The target is the addiction module antidote protein from Brevundimonas.

Target sequence: MATKTYPFDVVDFFKDDEDIAGYLEEMLAIDDPKVTARAVATIERAKNLPEDPSLDFAGRLNRAVHALGLRLAAVPVESRAA

Starting binder sequence: SAFTQVKALIKELEKGPNAQIVKAILLLLPFLSKSELEQILARIIELISQARADDKAEPKIKAEYIEQLSGIYAFVIINLRRH

Predicted starting complex, target first:
Amino acid sequence: MATKTYPFDVVDFFKDDEDIAGYLEEMLAIDDPKVTARAVATIERAKNLPEDPSLDFAGRLNRAVHALGLRLAAVPVESRAA
Amino acid sequence: SAFTQVKALIKELEKGPNAQIVKAILLLLPFLSKSELEQILARIIELISQARADDKAEPKIKAEYIEQLSGIYAFVIINLRRH
């Protein structure tokens, strides 16, 4: 269950919610599903969000973003296509 | 210097994922200048690209390595914003 002696948690390095928001932004930009999943779990730990079995992953991400005082938005990735 | 130590730690991390090395790097980032952080950022981006292109690596180890590099990347950006 618990490994308590050596594991560090990146949560301990967040100074405030602005750090957490920047972390999420950068982890999402990597565009890797495993990285995104771990980032959401990290934010849930940082904000002490309890497990909620009624939420799918999209719900978990949206809840994490709301806990930071933010909302999700769609913005263009590229201003012009090739 | 902290910059020299971070560069050495990144070289050790290239040998494979290691949580203690990641912790050491994160602890040192606040002591780096803006220019030093920018150099570390460029190196981390390069390493992520190389790891993604490495088809010979064991998939679980590769995934853990990329996740660790991604975490360092995020915290370098966080520290740059504080400058």

All structures and outcomes here are computed predictions, and none has been confirmed by experiment.

## Step 1: Ile77Lys

The Ile77Lys variant is predicted to engage the target far more strongly than the starting binder. On binder helix 4, both side chains rest against target Glu26. A positive lysine probably suits this acidic neighbour better, although no salt bridge appears. Binder Ser70 also gains contact with target Val35, while binder Arg81 loses its salt bridge to Asp19. This variant becomes the working design.

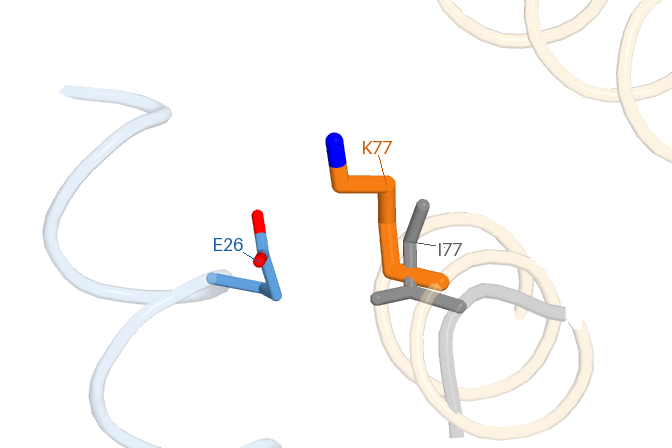
Ile77Lys beside target Glu26, with the old side chain gray, the new one orange and the target's residues blue. Dashes in these pictures mark polar contacts in a single prediction; some don't hold up in repeat predictions, and the text doesn't count them.

## Step 2: Leu27Val + Arg52Met + Arg81Trp

With Leu27Val + Arg52Met + Arg81Trp in place, the binder is expected to bind far worse. No reliable complex emerges, so the new contacts are unknown. Methionine cannot reproduce Arg52's hydrogen bonds to the backbone of target Ile30 and Asp31, or its salt bridge to Asp32, but the other substitutions may share the blame. None is kept.

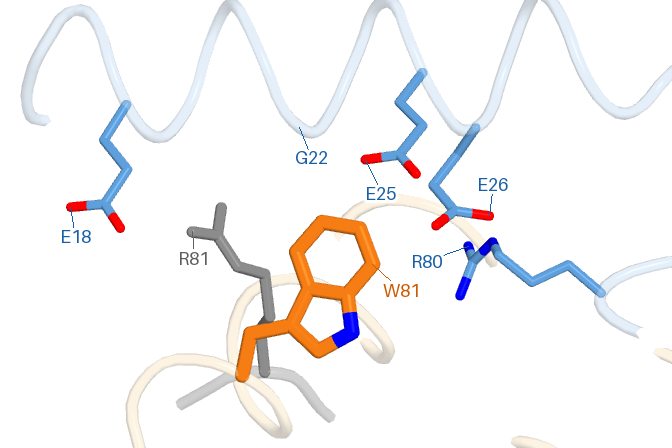
Arg81Trp with target Glu18, Gly22, Glu25 and Glu26.

## Step 3: Leu27Tyr

If Leu27Tyr is introduced, predicted binding stays about the same. Tyrosine lies against target Phe13 as leucine does, so this helix 2 position seems to accept a ring without profiting from it. Leucine stays.

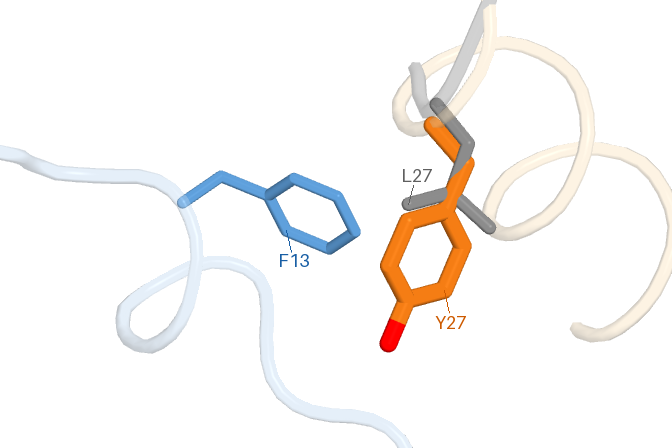
Leu27Tyr beside target Phe13.

## Step 4: Leu27Trp + Lys77Asn + Arg82Met

Introduce Leu27Trp + Lys77Asn + Arg82Met and the result is a large decline in predicted binding. The binder cannot be placed with confidence. It gives up two positive charges, one beside target Glu26 and one paired with Asp19, and adds bulk where it met Phe13. Any of these could matter, and the working design is unchanged.

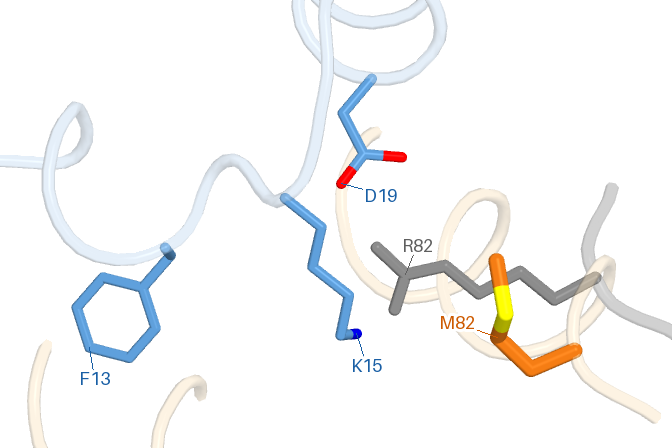
Arg82Met with target Phe13, Lys15 and Asp19.

## Step 5: Ile48Thr

Modelled binding with Ile48Thr worsens. Ile48, on helix 3, only grazes target Ile30, and threonine makes no lasting contact. Binder Arg52 and Tyr73 lose hydrogen bonds to target Ile30 and Glu26, respectively, and binder Ser70 leaves Val35. The larger, nonpolar isoleucine may help position these interface residues, and it is retained.

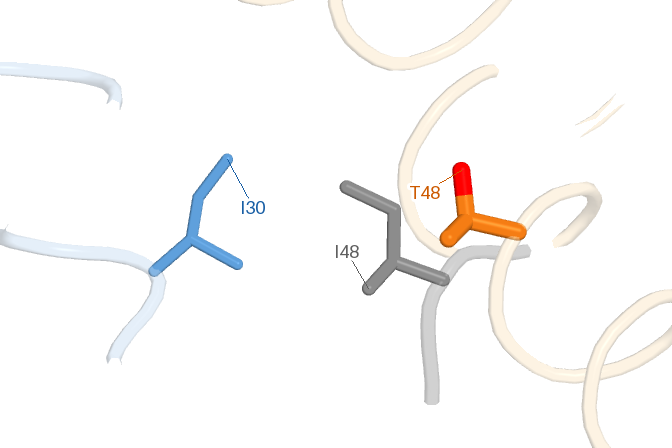
Ile48Thr near target Ile30.

## Step 6: Arg52Tyr + Phe75Ala + Ile78Arg

After Arg52Tyr + Phe75Ala + Ile78Arg, computed binding is greatly reduced, with no dependable bound structure. In the working design, Phe75 sits among target Val10, Phe13, Phe14 and Tyr23, while Ile78 meets Asp19 and Tyr23. Alanine would leave that hydrophobic patch largely uncovered, though its effect cannot be separated from charging position 78 or losing Arg52's polar bonds. All three are dropped.

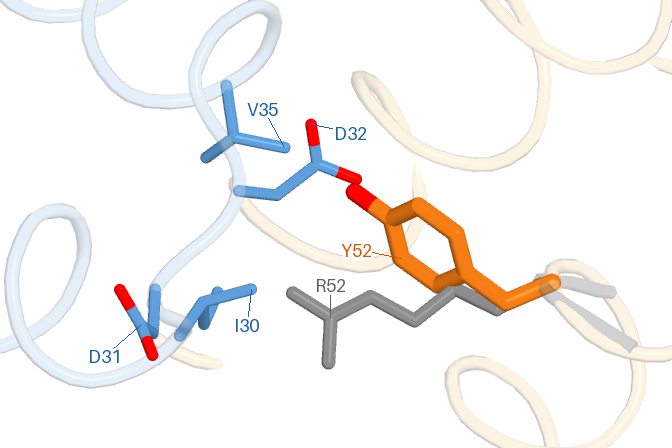
Arg52Tyr, laid onto the earlier design's pose, with target Ile30, Asp31, Asp32 and Val35.

## Step 7: Lys23Ser + Leu27Lys + Arg52Gln

The Lys23Ser + Leu27Lys + Arg52Gln variant is predicted to engage the target less strongly than the working design. Binder positions 23 and 27 still touch target Phe8 and Phe13. Gln52, however, only brushes Ile30 and Asp32, without arginine's hydrogen bonds or salt bridge, a plausible contributor to the decline. Binder Ile48 gains contact with Ile30, while Phe75 loses target Tyr23. The variant is set aside.

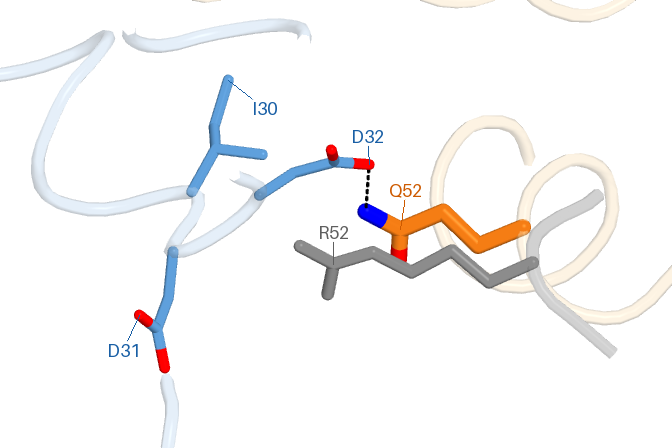
Arg52Gln with target Ile30, Asp31 and Asp32.

## Step 8: Ala19Gln + Phe75Tyr + Arg81Glu

With Ala19Gln + Phe75Tyr + Arg81Glu in place, the binder is expected to bind worse. It docks differently: Gln19 reaches target Pro7 and hydrogen-bonds to the Phe8 backbone, but Tyr75 keeps only Phe13 from the hydrophobic patch. The added hydroxyl may suit that patch poorly, and Glu81 brings negative charge toward an acidic surface. Neither effect is isolated, and nothing carries forward.

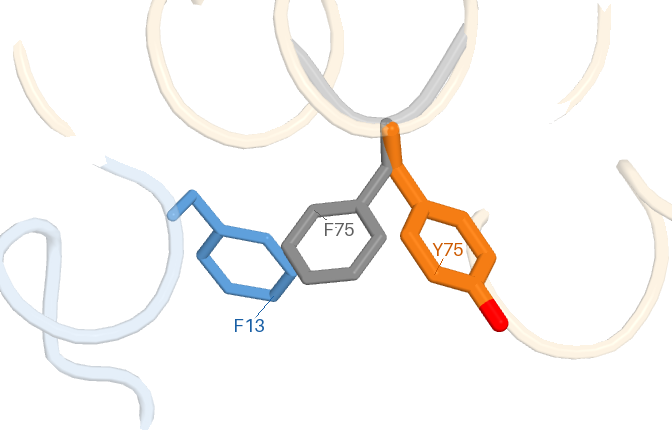
Phe75Tyr beside target Phe13, with the old binder laid onto the new pose.

## Step 9: Ala19Asp

If Ala19Asp is introduced, predicted binding improves. Alanine on helix 2 scarcely reaches target Phe8, whereas aspartate rests against it, and binder Ser70 gains contact with target Ile30. No new salt bridge appears, so the benefit may come from fit more than charge. Asp19 joins Lys77 in the working design.

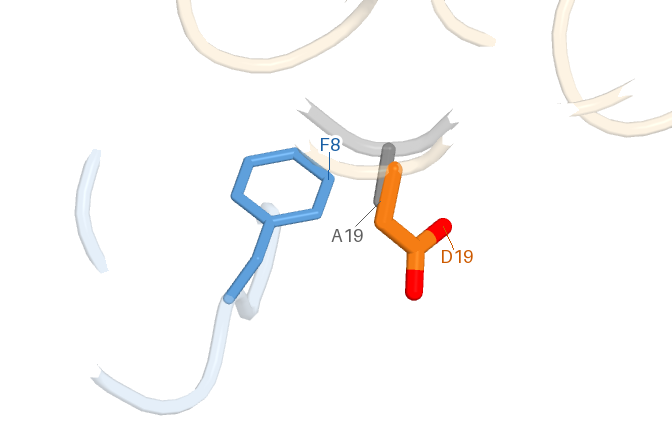
Ala19Asp beside target Phe8.

## Step 10: Gly71Gln + Ala74Gly + Lys77Arg

Introduce Gly71Gln + Ala74Gly + Lys77Arg and there is no clear shift in predicted binding. Gln71 reaches target Val10, and Arg77 forms a salt bridge with Glu26, though close to the target's positive Arg80. Gly74 loses alanine's snug contact with target Tyr23 and Met27, and binder Ser70 leaves Met27 and Ile30. Gains and losses may cancel, and the substitutions are not adopted.

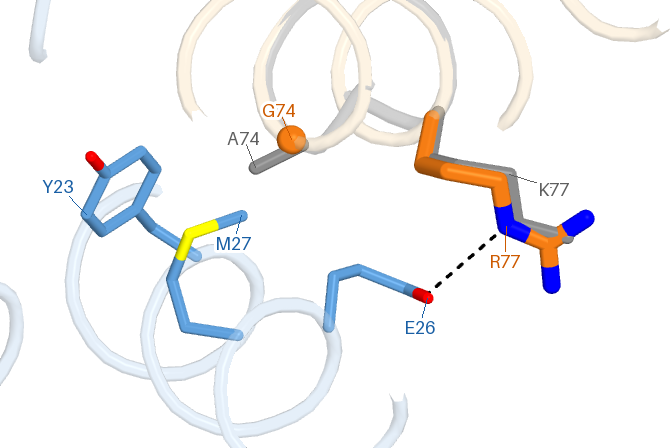
Ala74Gly and Lys77Arg with target Tyr23, Glu26 and Met27.

## Step 11: Tyr73Lys

Modelled binding with Tyr73Lys worsens. Tyrosine on helix 4 hydrogen-bonds to target Glu26 and lies against Ile30. With lysine, the binder adopts a different pose in which this residue has no steady partner. An opposite charge nearby evidently does not guarantee a salt bridge. The working design is unchanged.

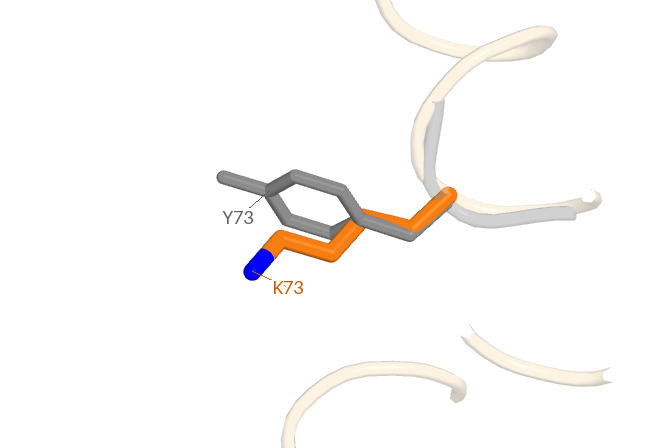
Tyr73Lys, with the old binder laid onto the new pose and no target residue close enough to draw.

## Step 12: Phe75Trp

After Phe75Trp, computed binding is greatly reduced, and no trustworthy pose is found. This lone substitution shows that position 75 is sensitive. The space among target Val10, Phe13, Phe14 and Tyr23 probably fits a phenyl ring but not the larger indole. Phenylalanine stays.

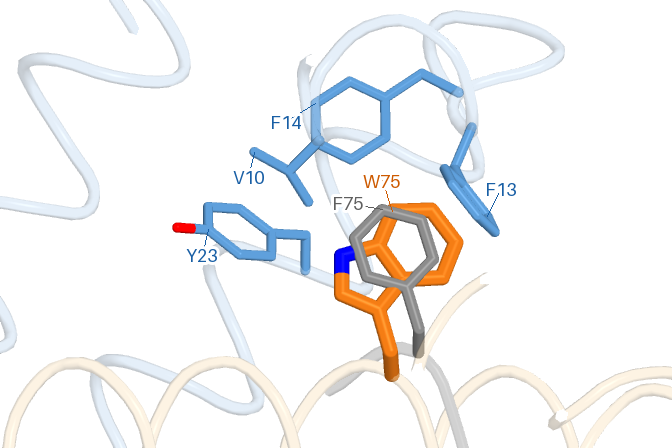
Phe75Trp with target Val10, Phe13, Phe14 and Tyr23.

## Step 13: Leu26Val + Ala63Trp + Ala74Tyr

The Leu26Val + Ala63Trp + Ala74Tyr variant is predicted to engage the target far less strongly. Its placement is uncertain, leaving only the old contacts as clues. Binder Ala74 meets target Tyr23 and Met27, and Ala63 meets Lys34, so large rings could crowd either site. Shortening Leu26 may also loosen its hold on target Phe8 and Phe13. None is kept.

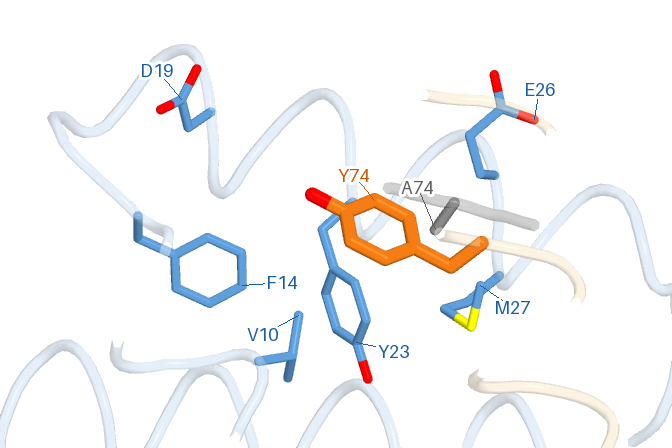
Ala74Tyr with target residues including Tyr23, Glu26 and Met27.

## Step 14: Gln20Ser + Gly71Leu + Tyr73Lys

With Gln20Ser + Gly71Leu + Tyr73Lys in place, the binder is expected to bind far better. Where glycine only skimmed target Met27, Leu71 nestles against Phe8, Val10 and Tyr23. The pose shifts, and binder Lys73 and Lys77 both form salt bridges with target Glu26, although Arg52 loses its bridge to Asp32. Ser20 gives up glutamine's faint contact with target Tyr6 and Phe8.

Tyr73Lys alone is unfavourable in step 11, so its context matters. Leu71 may anchor helix 4 where the lysines can pair with Glu26, but no variant isolates its contribution. All three substitutions enter the working design.

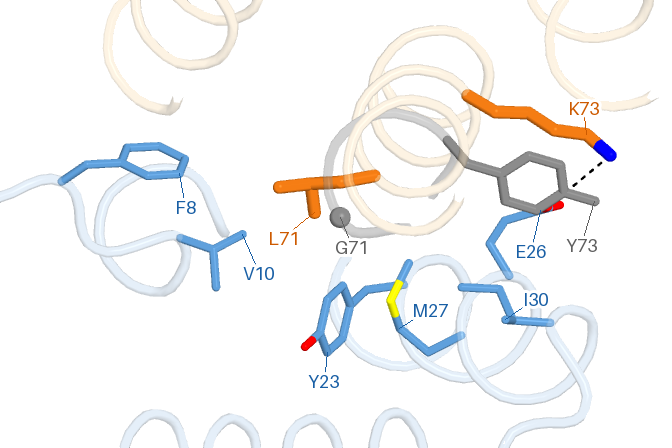
Tyr73Lys and Gly71Leu with target Phe8, Val10, Tyr23, Glu26, Met27 and Ile30.

## Step 15: Lys23Asn + Leu27Ile + Arg82Trp

If Lys23Asn + Leu27Ile + Arg82Trp is introduced, predicted binding weakens. Asn23 and Ile27 preserve the contacts with target Phe8 and Phe13. Trp82 still touches target Lys15 and removes a like-charge pairing there, but forfeits the salt bridge to target Asp19. That loss is a likely, though unproven, cause. The variant is set aside.

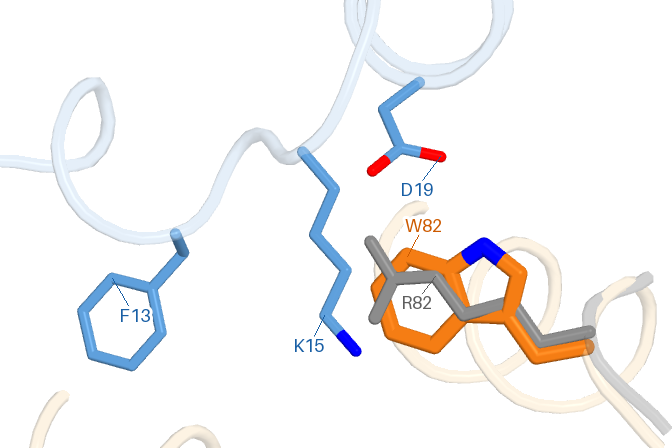
Arg82Trp with target Phe13, Lys15 and Asp19.

## Step 16: Ser49Glu

Introduce Ser49Glu and predicted binding hardly moves. Neither side chain at this helix 3 position keeps contact with the target, so the added charge presumably has little to act on. Serine stays.

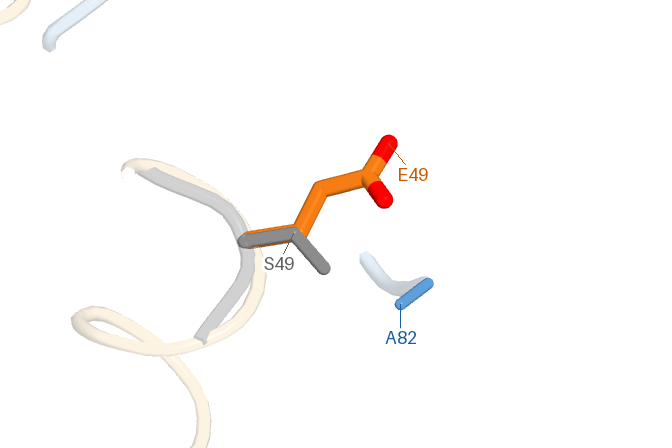
Ser49Glu with target Ala82.

## Step 17: Lys23Ser

Modelled binding with Lys23Ser holds. Serine touches target Phe8 as lysine does, suggesting that this contact needs neither length nor charge. It also hints that the decline in step 7 comes from the other substitutions, although the background differs. Lysine is retained.

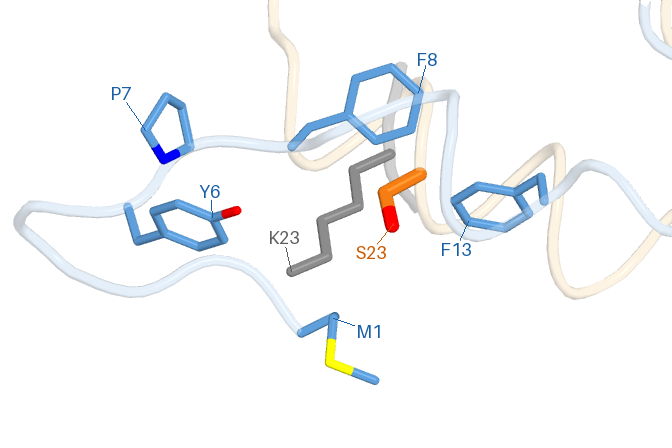
Lys23Ser with target residues including Tyr6, Pro7, Phe8 and Phe13.

## The final design and what the target favours

The best design is that of step 14, predicted to bind far better than the start. It carries Ala19Asp + Gln20Ser + Gly71Leu + Tyr73Lys + Ile77Lys.

Final binder sequence: SAFTQVKALIKELEKGPNDSIVKAILLLLPFLSKSELEQILARIIELISQARADDKAEPKIKAEYIEQLSLIKAFVKINLRRH

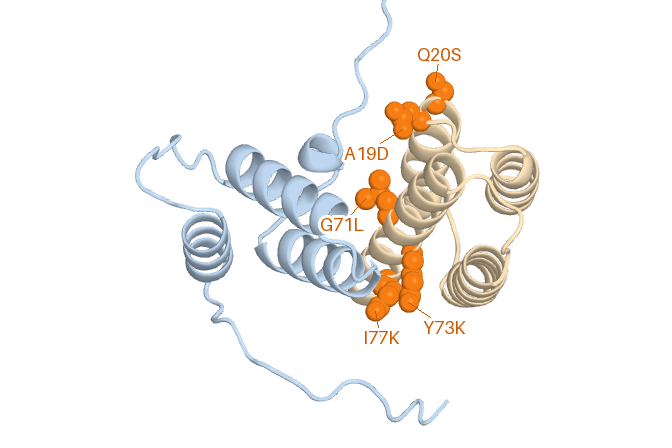
The whole final complex, with the target pale blue, the binder pale orange and side chains that differ from the start as orange spheres.

The predictions favour closely fitting hydrophobic side chains over target Phe8, Val10, Phe13, Phe14 and Tyr23. Binder Leu71 and Phe75 supply these from helix 4, supported by Val22, Leu26 and Leu27 on helix 2. At the edge of this patch, binder position 19 does better with aspartate than alanine, while 23 tolerates serine and 27 tolerates tyrosine.

They also favour positive charge facing the target's acidic residues: binder Lys77 at Glu26, Arg81 at Asp16, Glu18 and Asp19, and Arg82 at Asp19. Lys73 joins in at Glu26, but is favoured only in the variant that also carries Leu71 and Ser20. Around target Ile30, the binder keeps Arg52 for a backbone hydrogen bond, Ile66 and Ser70 for close contact, and Glu67 for a salt bridge to target Arg38.

On the binder, the predictions argue most directly against tryptophan at 75, threonine at 48 and Tyr73Lys on its own. Less certainly, because the evidence comes from combined substitutions, they discourage alanine or tyrosine at 75, large rings at 63 and 74, and removal of the arginines at 52, 81 and 82.